Interface mutations in an antibody Fv against an archaeal MoaD/ThiS family protein

The target was a MoaD/ThiS family protein from Archaea: MRVKVSYIHIIAREIGVKEEEVEVEGNMNLKELLGLLTERHGEAFKKYVYDSDKGEVRGYAIITVNGKIIQRRNVEGVKLAEGDRVFFGIGAAGG

The starting Fv, with its heavy chain (HC) and light chain (LC) each numbered sequentially, was: VH: QVQLQESGPGLVKPSETLSLTCTVSGFSVSGYNLHWVRQAPGKGLEWLGVIYSGSYTDYNTPFTSRLTISVDTSKNQFSLKLSSVTAADTAVYYCARSDEGALDHWGQGTLVTVSS VL: EIVLTQSPDFQSVTPKEKVTITCRASQSVKKNLHWYQQKPDQSPKLLIKHASELVSGIPSRFSGSGSGTDFTLTINSLEAEDAATYYCQQYLGDPDTFGQGTKLEIK

Structure prediction before any mutation:
């Protein structure tokens, strides 16, 4: 299945893309997508969004799916579907 | 089918607030990155700002103190407010949607004239 | 800010000729460059995304190439309806920016 991912400018500048389409396995959840994007984009994604060593979303990271804000503790419970739109942003002062 | 259409007053007095609404159909405003772009008569395109997936705004530097982009999900609309306008803000205003970084659908544009 | 400089600003062209328009970015935008056509009194229309991907419904006489800082839009056999202003746009740097435009007129 395919999902569309977008990034706020500060993240996009470091990873080299602002919006992209990502092919993912069926039944993938948001946490698994975070892991995949960390592998694809390395330190740029890890710095702003996902501490893959701890399996934790950064406290200043904002994640939306189809415009709905996803609580950082709930990423494992969010199942992705074909055509879902995921946005990664940065919250002010821990969010 | 994806459609965007701008609406609002075509004439605004100097120092007042320019207010426009973009009504969309065929998609949800909350799921997309949505842009405002303007074009002064006889001039090129000027990017004003974006609202990311109904949540975050980012504005072109000259507009950061005057521009507000917001979303009304219940009406499937997003809007522009530009405060303290001058004659330099006279332009055709476009709303647009991005997909994979490209502005793939545009409204028809609406001319706003700033005149006393 | 990333400045996009198009060349030429204006060109008078003959139908069936090959036309080349360039866009130079002041910094690398990788493949994040898009091309738009705007006819008089119309909104812009996306032609090419990601430097070289032809948009569905756009005639195959249009093509794009380049990456990094130097980009080209090509019209391989110009038709009369191609008379318009063409803009490049980058969507990587902050803010998003457009080139100043290239106006094509039929000779």
């Amino acid at each position: 299945m395919r999902v569309k991912v977008s990034y706020i400018h500060i993240i996009a500048r470091e990873i080299g893309v602002k919006e992209e389409e990502v092919e993912v396995e069926g039944n993938m959840n948001l946490k698994e997508l975070l892991g995949l994007l960390t592998e694809r984009h390395g330190e740029a994604f890890k710095k702003y969004v996902y501490d893959s060593d701890k399996g934790e979303v950064r406290g200043y990271a904002i994640i939306t799916v189809n415009g709905k804000i996803i609580q950082r503790r709930n990423v494992e419970g969010v199942k992705l579907a074909e055509g879902d739109r995921v946005f990664f942003g940065i919250g002010a002062a821990g969010g | 089918q994806v459609q965007l259409q701008e609406s609002g007053p075509g004439l605004v007095k100097p120092s007042e607030t320019l207010s426009l609404t973009c009504t969309v159909s065929g998609f949800s405003v909350s799921g997309y990155n949505l842009h405002w772009v303007r074009q002064a008569p006889g001039k090129g395109l000027e990017w004003l700002g974006v609202i990311y997936s109904g949540s975050y705004t980012d504005y072109n530097t000259p507009f950061t103190s005057r521009l507000t982009i917001s979303v009304d999900t219940s009406k499937n609309q997003f809007s522009l407010k530009l405060s303290s306008v001058t004659a330099a803000d006279t332009a055709v205003y476009y709303c647009a949607r991005s997909d994979e970084g490209a502005l793939d659908h545009w409204g028809q544009g609406t001319l706003v004239t700033v005149s006393s | 800010e990333i400045v996009l400089t198009q060349s030429p600003d204006f060109q008078s062209v003959t139908p069936k000729e090959k036309v080349t328009i360039t866009c130079r970015a002041s910094q690398s935008v990788k493949k994040n460059l898009h091309w738009y056509q705007q006819k008089p009194d119309q909104s812009p229309k996306l032609l090419i995304k990601h430097a070289s991907e032809l948009v569905s419904g756009i005639p195959s006489r249009f093509s794009g190439s380049g990456s990094g800082t130097d980009f080209t839009l090509t019209i391989n056999s110009l038709e009369a309806e191609d008379a318009a202003t063409y803009y490049c746009q980058q969507y990587l740097g902050d803010p998003d920016t457009f080139g100043q435009g290239t106006k094509l007129e039929i000779k």

All structures and binding outcomes described here were computed rather than measured.

1. Swapping in HC S55V was predicted to make the Fv a stronger binder. In CDR-H2, serine had only grazed target T64, whereas valine packed against target T64 and F87, probably because its branched, nonpolar side chain suited these strand residues. HC S53 also gained a hydrogen bond to target T64, although LC L92 lost contact with target A12. This variant became the parent sequence.

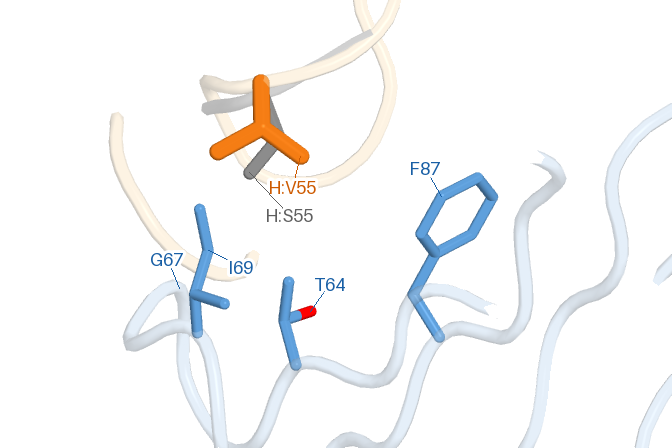
HC S55V is shown with target T64, G67, I69 and F87, with the old side chain in gray, the new one in orange and target residues in blue. Dashes in these pictures mark polar contacts in a single prediction; the text goes by what most predictions agree on, which may be fewer bonds.

2. LC Y91D left the modelled Fv binding less tightly. The CDR-L3 tyrosine had rested against target K18, while aspartate made only a backbone hydrogen bond to it, which may not have compensated for the lost packing. The parent sequence was kept.

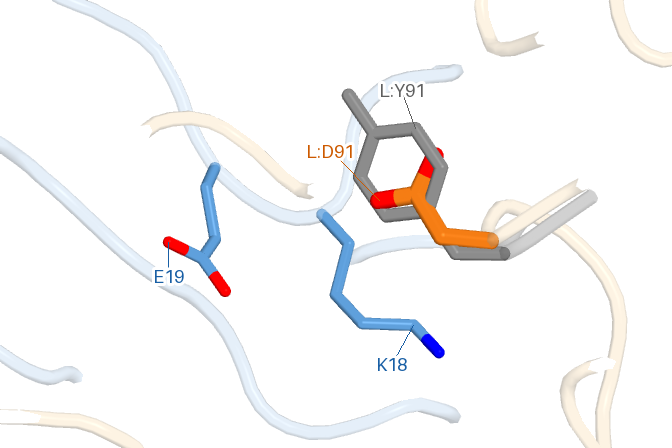
LC Y91D is shown with target K18 and E19.

3. HC G101H + LC N32M was expected to weaken binding greatly. HC G101 in CDR-H3 had made a backbone hydrogen bond to target E19, and LC N32 in CDR-L1 had bonded to the backbone of target G16. The variant could not be placed reliably on the target and was dropped. Either larger side chain might have crowded these close contacts.

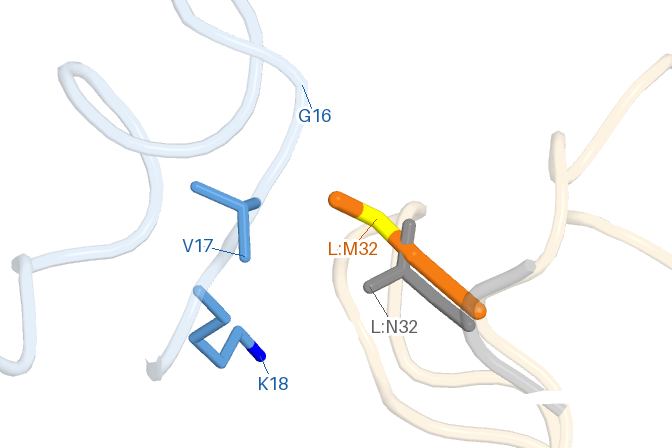
LC N32M is shown with target G16, V17 and K18, with the variant laid onto the parent's pose.

4. For the Fv in complex with the target, LC N32S was computed to be a strongly affinity-reducing change. No dependable binding geometry emerged, and the mutation was discarded. Serine is polar but shorter than asparagine, so it may have been unable to reach the backbone of target G16.

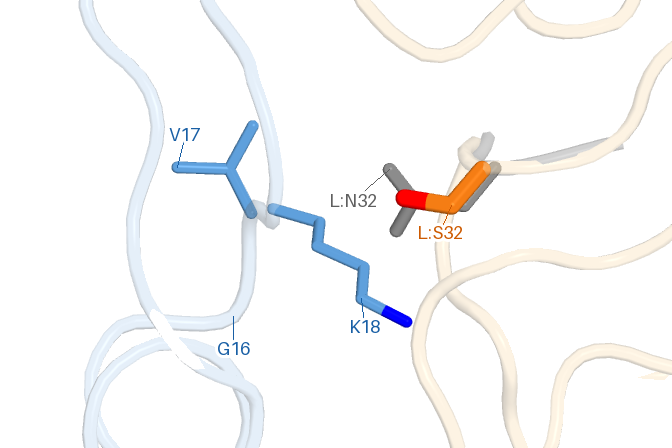
LC N32S is shown beside target G16, V17 and K18.

5. HC N33F + HC Y52I sharply weakened predicted binding. HC N33 in CDR-H1 had hydrogen-bonded to target S6 and E19, which a phenylalanine side chain cannot do, and HC Y52 in CDR-H2 had lain against target F87. The modelled complex was too uncertain to show new contacts, and neither mutation could be blamed alone. Both were set aside.

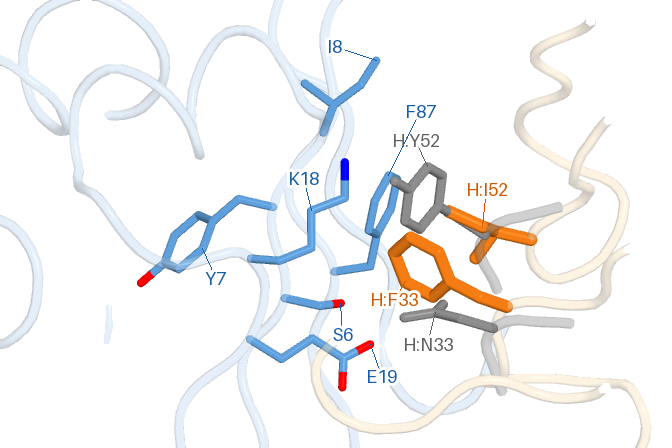
HC N33F + HC Y52I is shown with target S6, Y7, I8, K18, E19 and F87.

6. Introducing HC N33L + HC E100V was predicted to yield a much weaker binder. Leucine removed the amide that had bonded to target S6 and E19, while valine removed the CDR-H3 charge that had paired with target K4. The variant had no reliable placement, and the two effects could not be separated at this step. The parent sequence stood.

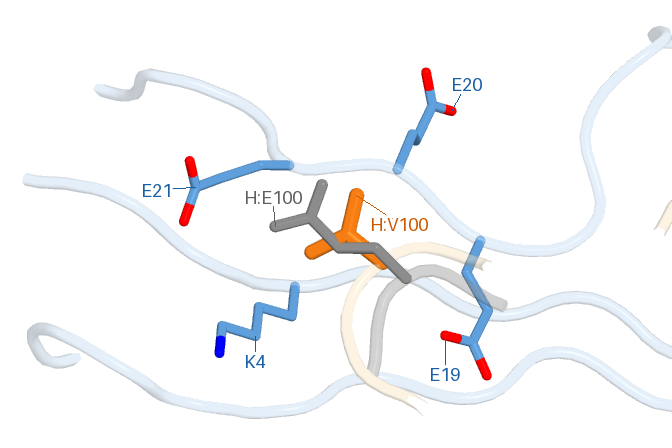
HC E100V is shown with target K4, E19, E20 and E21.

7. HC E100T left the Fv binding more tightly in the prediction. Glutamate had formed a salt bridge with target K4 but also lay close to the like-charged target E21. Threonine packed against target K4 and kept the backbone hydrogen bond to target E19, so relief of repulsion plausibly outweighed the lost salt bridge. The mutation was carried forward.

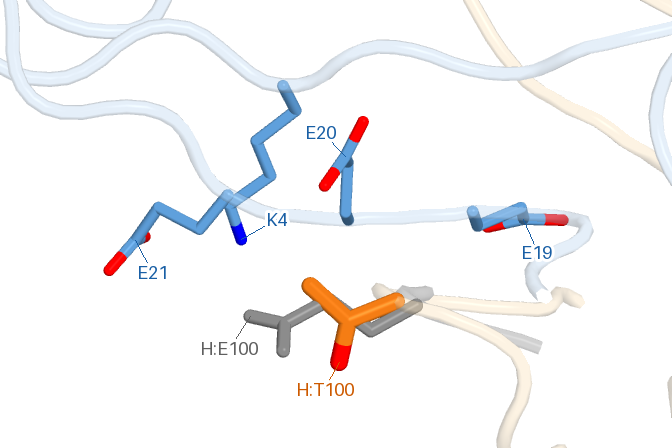
HC E100T is shown with target K4, E19, E20 and E21.

8. HC V55T + LC L92H was expected to weaken binding severely. HC V55 had packed against target I69 and F87, and LC L92 in CDR-L3 against target G16 and V17. Both mutations put polar groups into these packing contacts, a possible cause that could not be checked without a trustworthy model of the complex. Neither was retained.

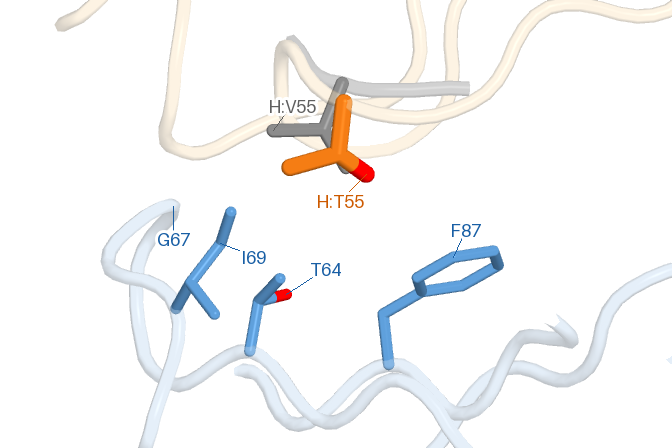
HC V55T is shown with target T64, G67, I69 and F87.

9. In the modelled complex, HC Y56I + LC L92I was an affinity-reducing change. HC Y56 in CDR-H2 had contacted target I8, F87 and I90 and hydrogen-bonded to the I90 backbone; isoleucine contacted target I8, I62 and F87 without that bond. LC I92 added target A12 and K18 to leucine's contacts. HC Y52 gained hydrogen bonds to target H9 and K18, while LC G93 lost its backbone bond to the latter. The lost bonds may have outweighed the gains, and the pair was rejected.

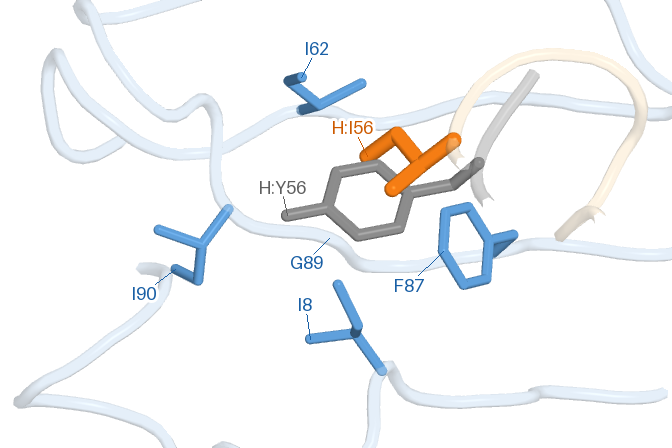
HC Y56I is shown with target I8, I62, F87, G89 and I90.

10. LC L92Y greatly weakened predicted binding. Leucine had fitted against the target loop at G16 and V17, where a tyrosine ring may have been too bulky, although the variant's position on the target was unresolved. Leucine was kept.

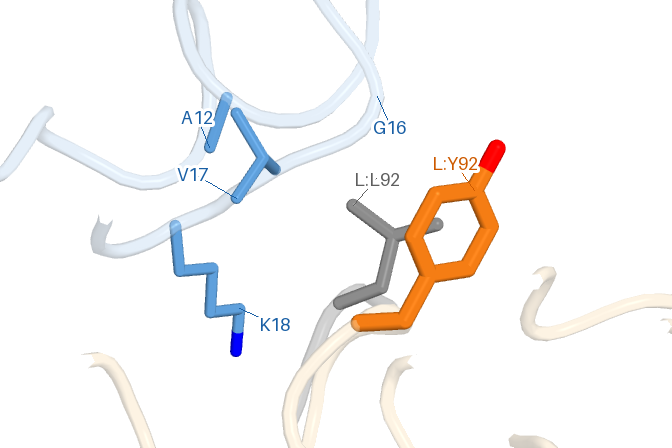
LC L92Y is shown with target A12, G16, V17 and K18.

11. Swapping in HC V55E was predicted to make the Fv a weaker binder. Valine's packing against target I69 and F87 gave way to no lasting contact, suggesting that a carboxylate was poorly suited to this nonpolar patch. Hydrogen bonds from HC S30 to target G67 and from HC N33 to target S6 also disappeared. The parent sequence was unchanged.

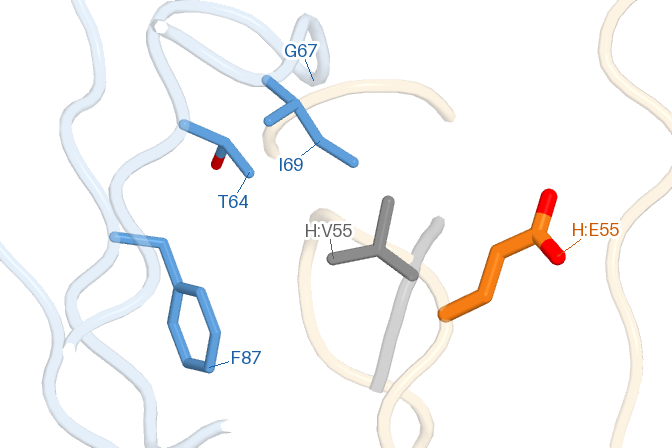
HC V55E is shown with target T64, G67, I69 and F87.

12. HC Y32H + LC N32A left the modelled Fv binding less tightly. Histidine preserved the CDR-H1 packing against target R85, but alanine lost the hydrogen bond to the target G16 backbone, and HC T100 lost its packing against target K4. Together with step 4, this cast suspicion on the LC mutation without isolating it. Neither was adopted.

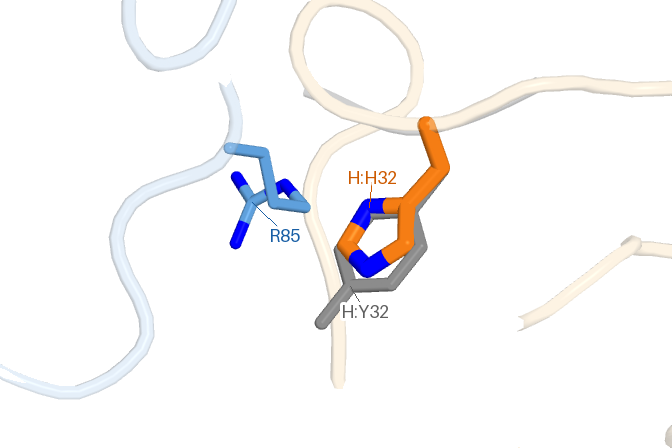
HC Y32H is shown with target R85.

13. LC Y91D, now in a parent sequence carrying HC T100, was expected to leave binding about as it was. Tyrosine's packing and hydrogen bond with target E19 were lost, but aspartate both packed against target K18 and made a backbone hydrogen bond to it. That retained packing may explain the difference from step 2. Elsewhere, HC T100 gained contact with target E20 and HC Y56 lost its bond to target I90. The parent sequence was kept.

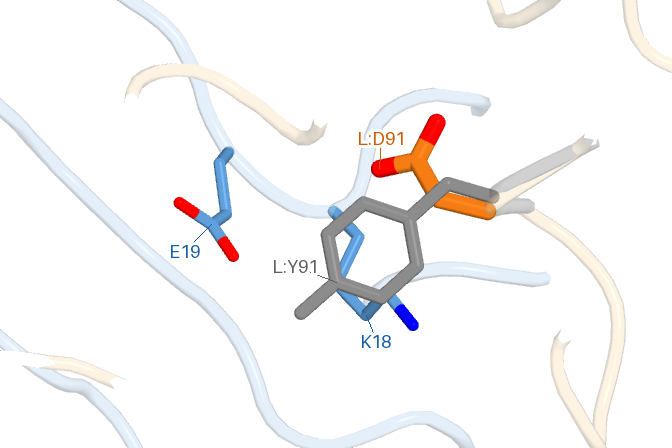
LC Y91D is shown beside target K18 and E19.

14. For the bound Fv, HC T100V + LC Y91D was computed to be a strongly affinity-enhancing change. Valine kept threonine's contacts and extended its packing to target E20 and E21, while LC D91 lay against target K18. HC Y52 and LC N32 gained hydrogen bonds to target K18, although HC N33 lost its bond to target E19, and HC S53 and V55 their packing against target F87. Since LC Y91D alone had been neutral, valine probably drove the gain, possibly in concert with aspartate. This also made HC N33L the likelier liability in step 6. Both mutations entered the parent sequence.

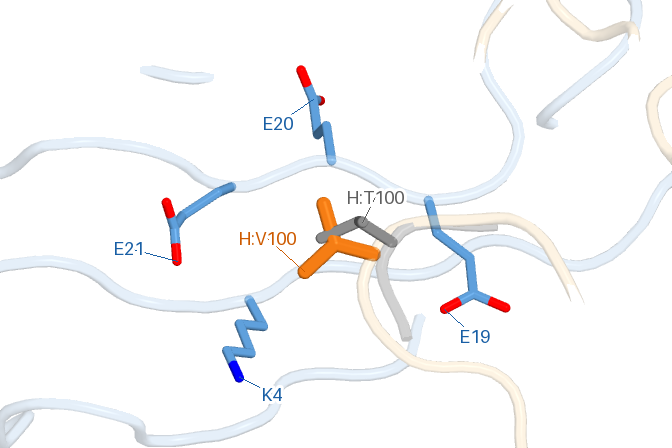
HC T100V is shown with target K4, E19, E20 and E21.

15. HC Y32H + LC N32A, repeated in this parent sequence, greatly weakened predicted binding. Histidine kept its packing against target R85 and added a hydrogen bond, but alanine gave up bonds to the backbone of both target G16 and K18. HC Y52 also lost contacts with target I8 and K18. The penalty may have exceeded that of step 12 because LC N32 now did more at the interface. The pair was discarded.

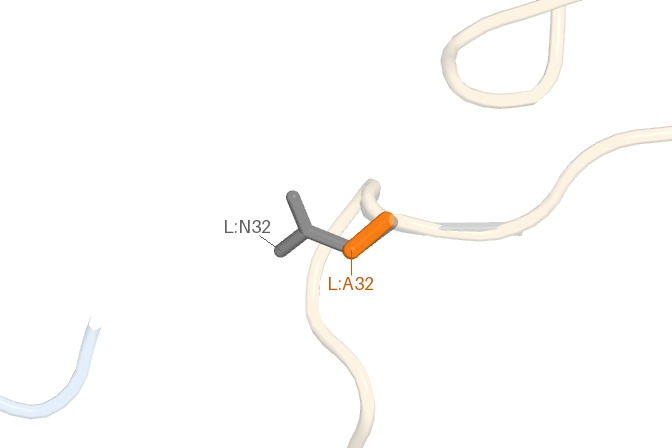
LC N32A is shown with the parent laid onto the variant's pose, with no target residue near enough to be drawn.

16. Introducing HC D99S + LC P95Y was predicted to give a much weaker binder. HC D99 in CDR-H3 had formed salt bridges with target K4 and R85, whereas serine offered only a hydrogen bond to K4. LC P95 had merely brushed target H9 and tyrosine found no stable partner, but nearby LC G93 and D96 lost their bonds to that histidine. Lost charge pairing, a disturbed CDR-L3 or both may have outweighed a new salt bridge between LC D94 and target R13. Neither mutation was kept.

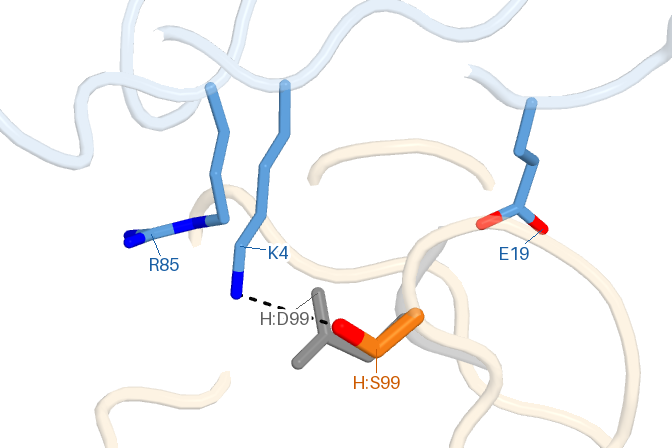
HC D99S is shown with target K4, E19 and R85.

17. HC Y56E + HC A102G left the Fv binding more tightly in the prediction. Glutamate preserved tyrosine's packing against target I8, I62 and F87 and its hydrogen bond to the I90 backbone, and also reached target G89. Glycine in CDR-H3 lightly touched target E19, where alanine had made no persistent contact. HC N33 and Y52 gained bonds to target E19 and H9, respectively, while HC V100 lost its backbone bond to target E19. Neither mutation could be credited alone, and both were carried forward.

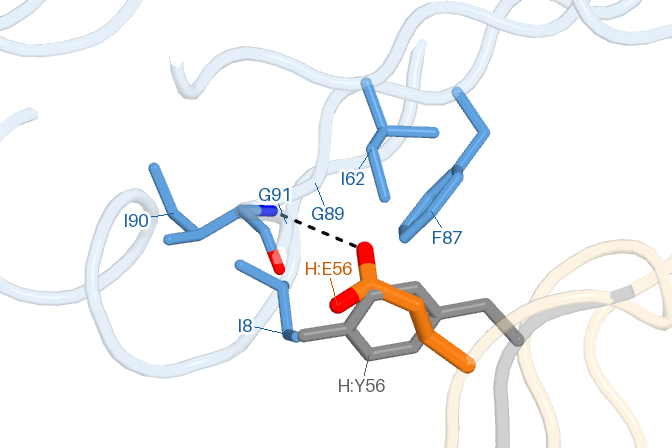
HC Y56E is shown with target I8, I62, F87, G89, I90 and G91.

The best design of the series carried HC S55V + HC Y56E + HC E100V + HC A102G + LC Y91D. It had a confidently modelled interface and was predicted to bind far better than the starting Fv. Its sequence was: VH: QVQLQESGPGLVKPSETLSLTCTVSGFSVSGYNLHWVRQAPGKGLEWLGVIYSGVETDYNTPFTSRLTISVDTSKNQFSLKLSSVTAADTAVYYCARSDVGGLDHWGQGTLVTVSS VL: EIVLTQSPDFQSVTPKEKVTITCRASQSVKKNLHWYQQKPDQSPKLLIKHASELVSGIPSRFSGSGSGTDFTLTINSLEAEDAATYYCQQDLGDPDTFGQGTKLEIK

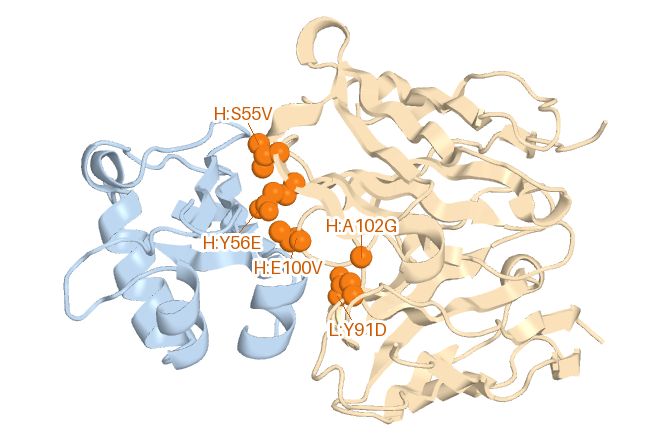
The final complex is shown with the target in pale blue, the Fv in pale orange and the side chains that differ from the start as orange spheres.

Overall, the predictions favored small, branched nonpolar residues at two sites: HC V55 against target T64, I69 and F87, and HC V100 against target K4 and E20. At HC position 56, they favored a side chain able both to pack and to hydrogen-bond to the target I90 backbone, as tyrosine and glutamate did. The preferred designs also kept HC D99 between target K4 and R85, HC N33 at target S6 and E19, and the aromatic HC Y52 against target F87, with LC N32 and L92 engaging the target loop around G16. Aspartate at LC position 91 depended on its context.

The predictions disfavored a negative charge at HC position 55 or 100, a shortened side chain at LC position 32 and a bulky ring at LC position 92. Less certainly, because these mutations came only in pairs, they also disfavored making HC N33 nonpolar, enlarging HC G101 or removing the charge of HC D99.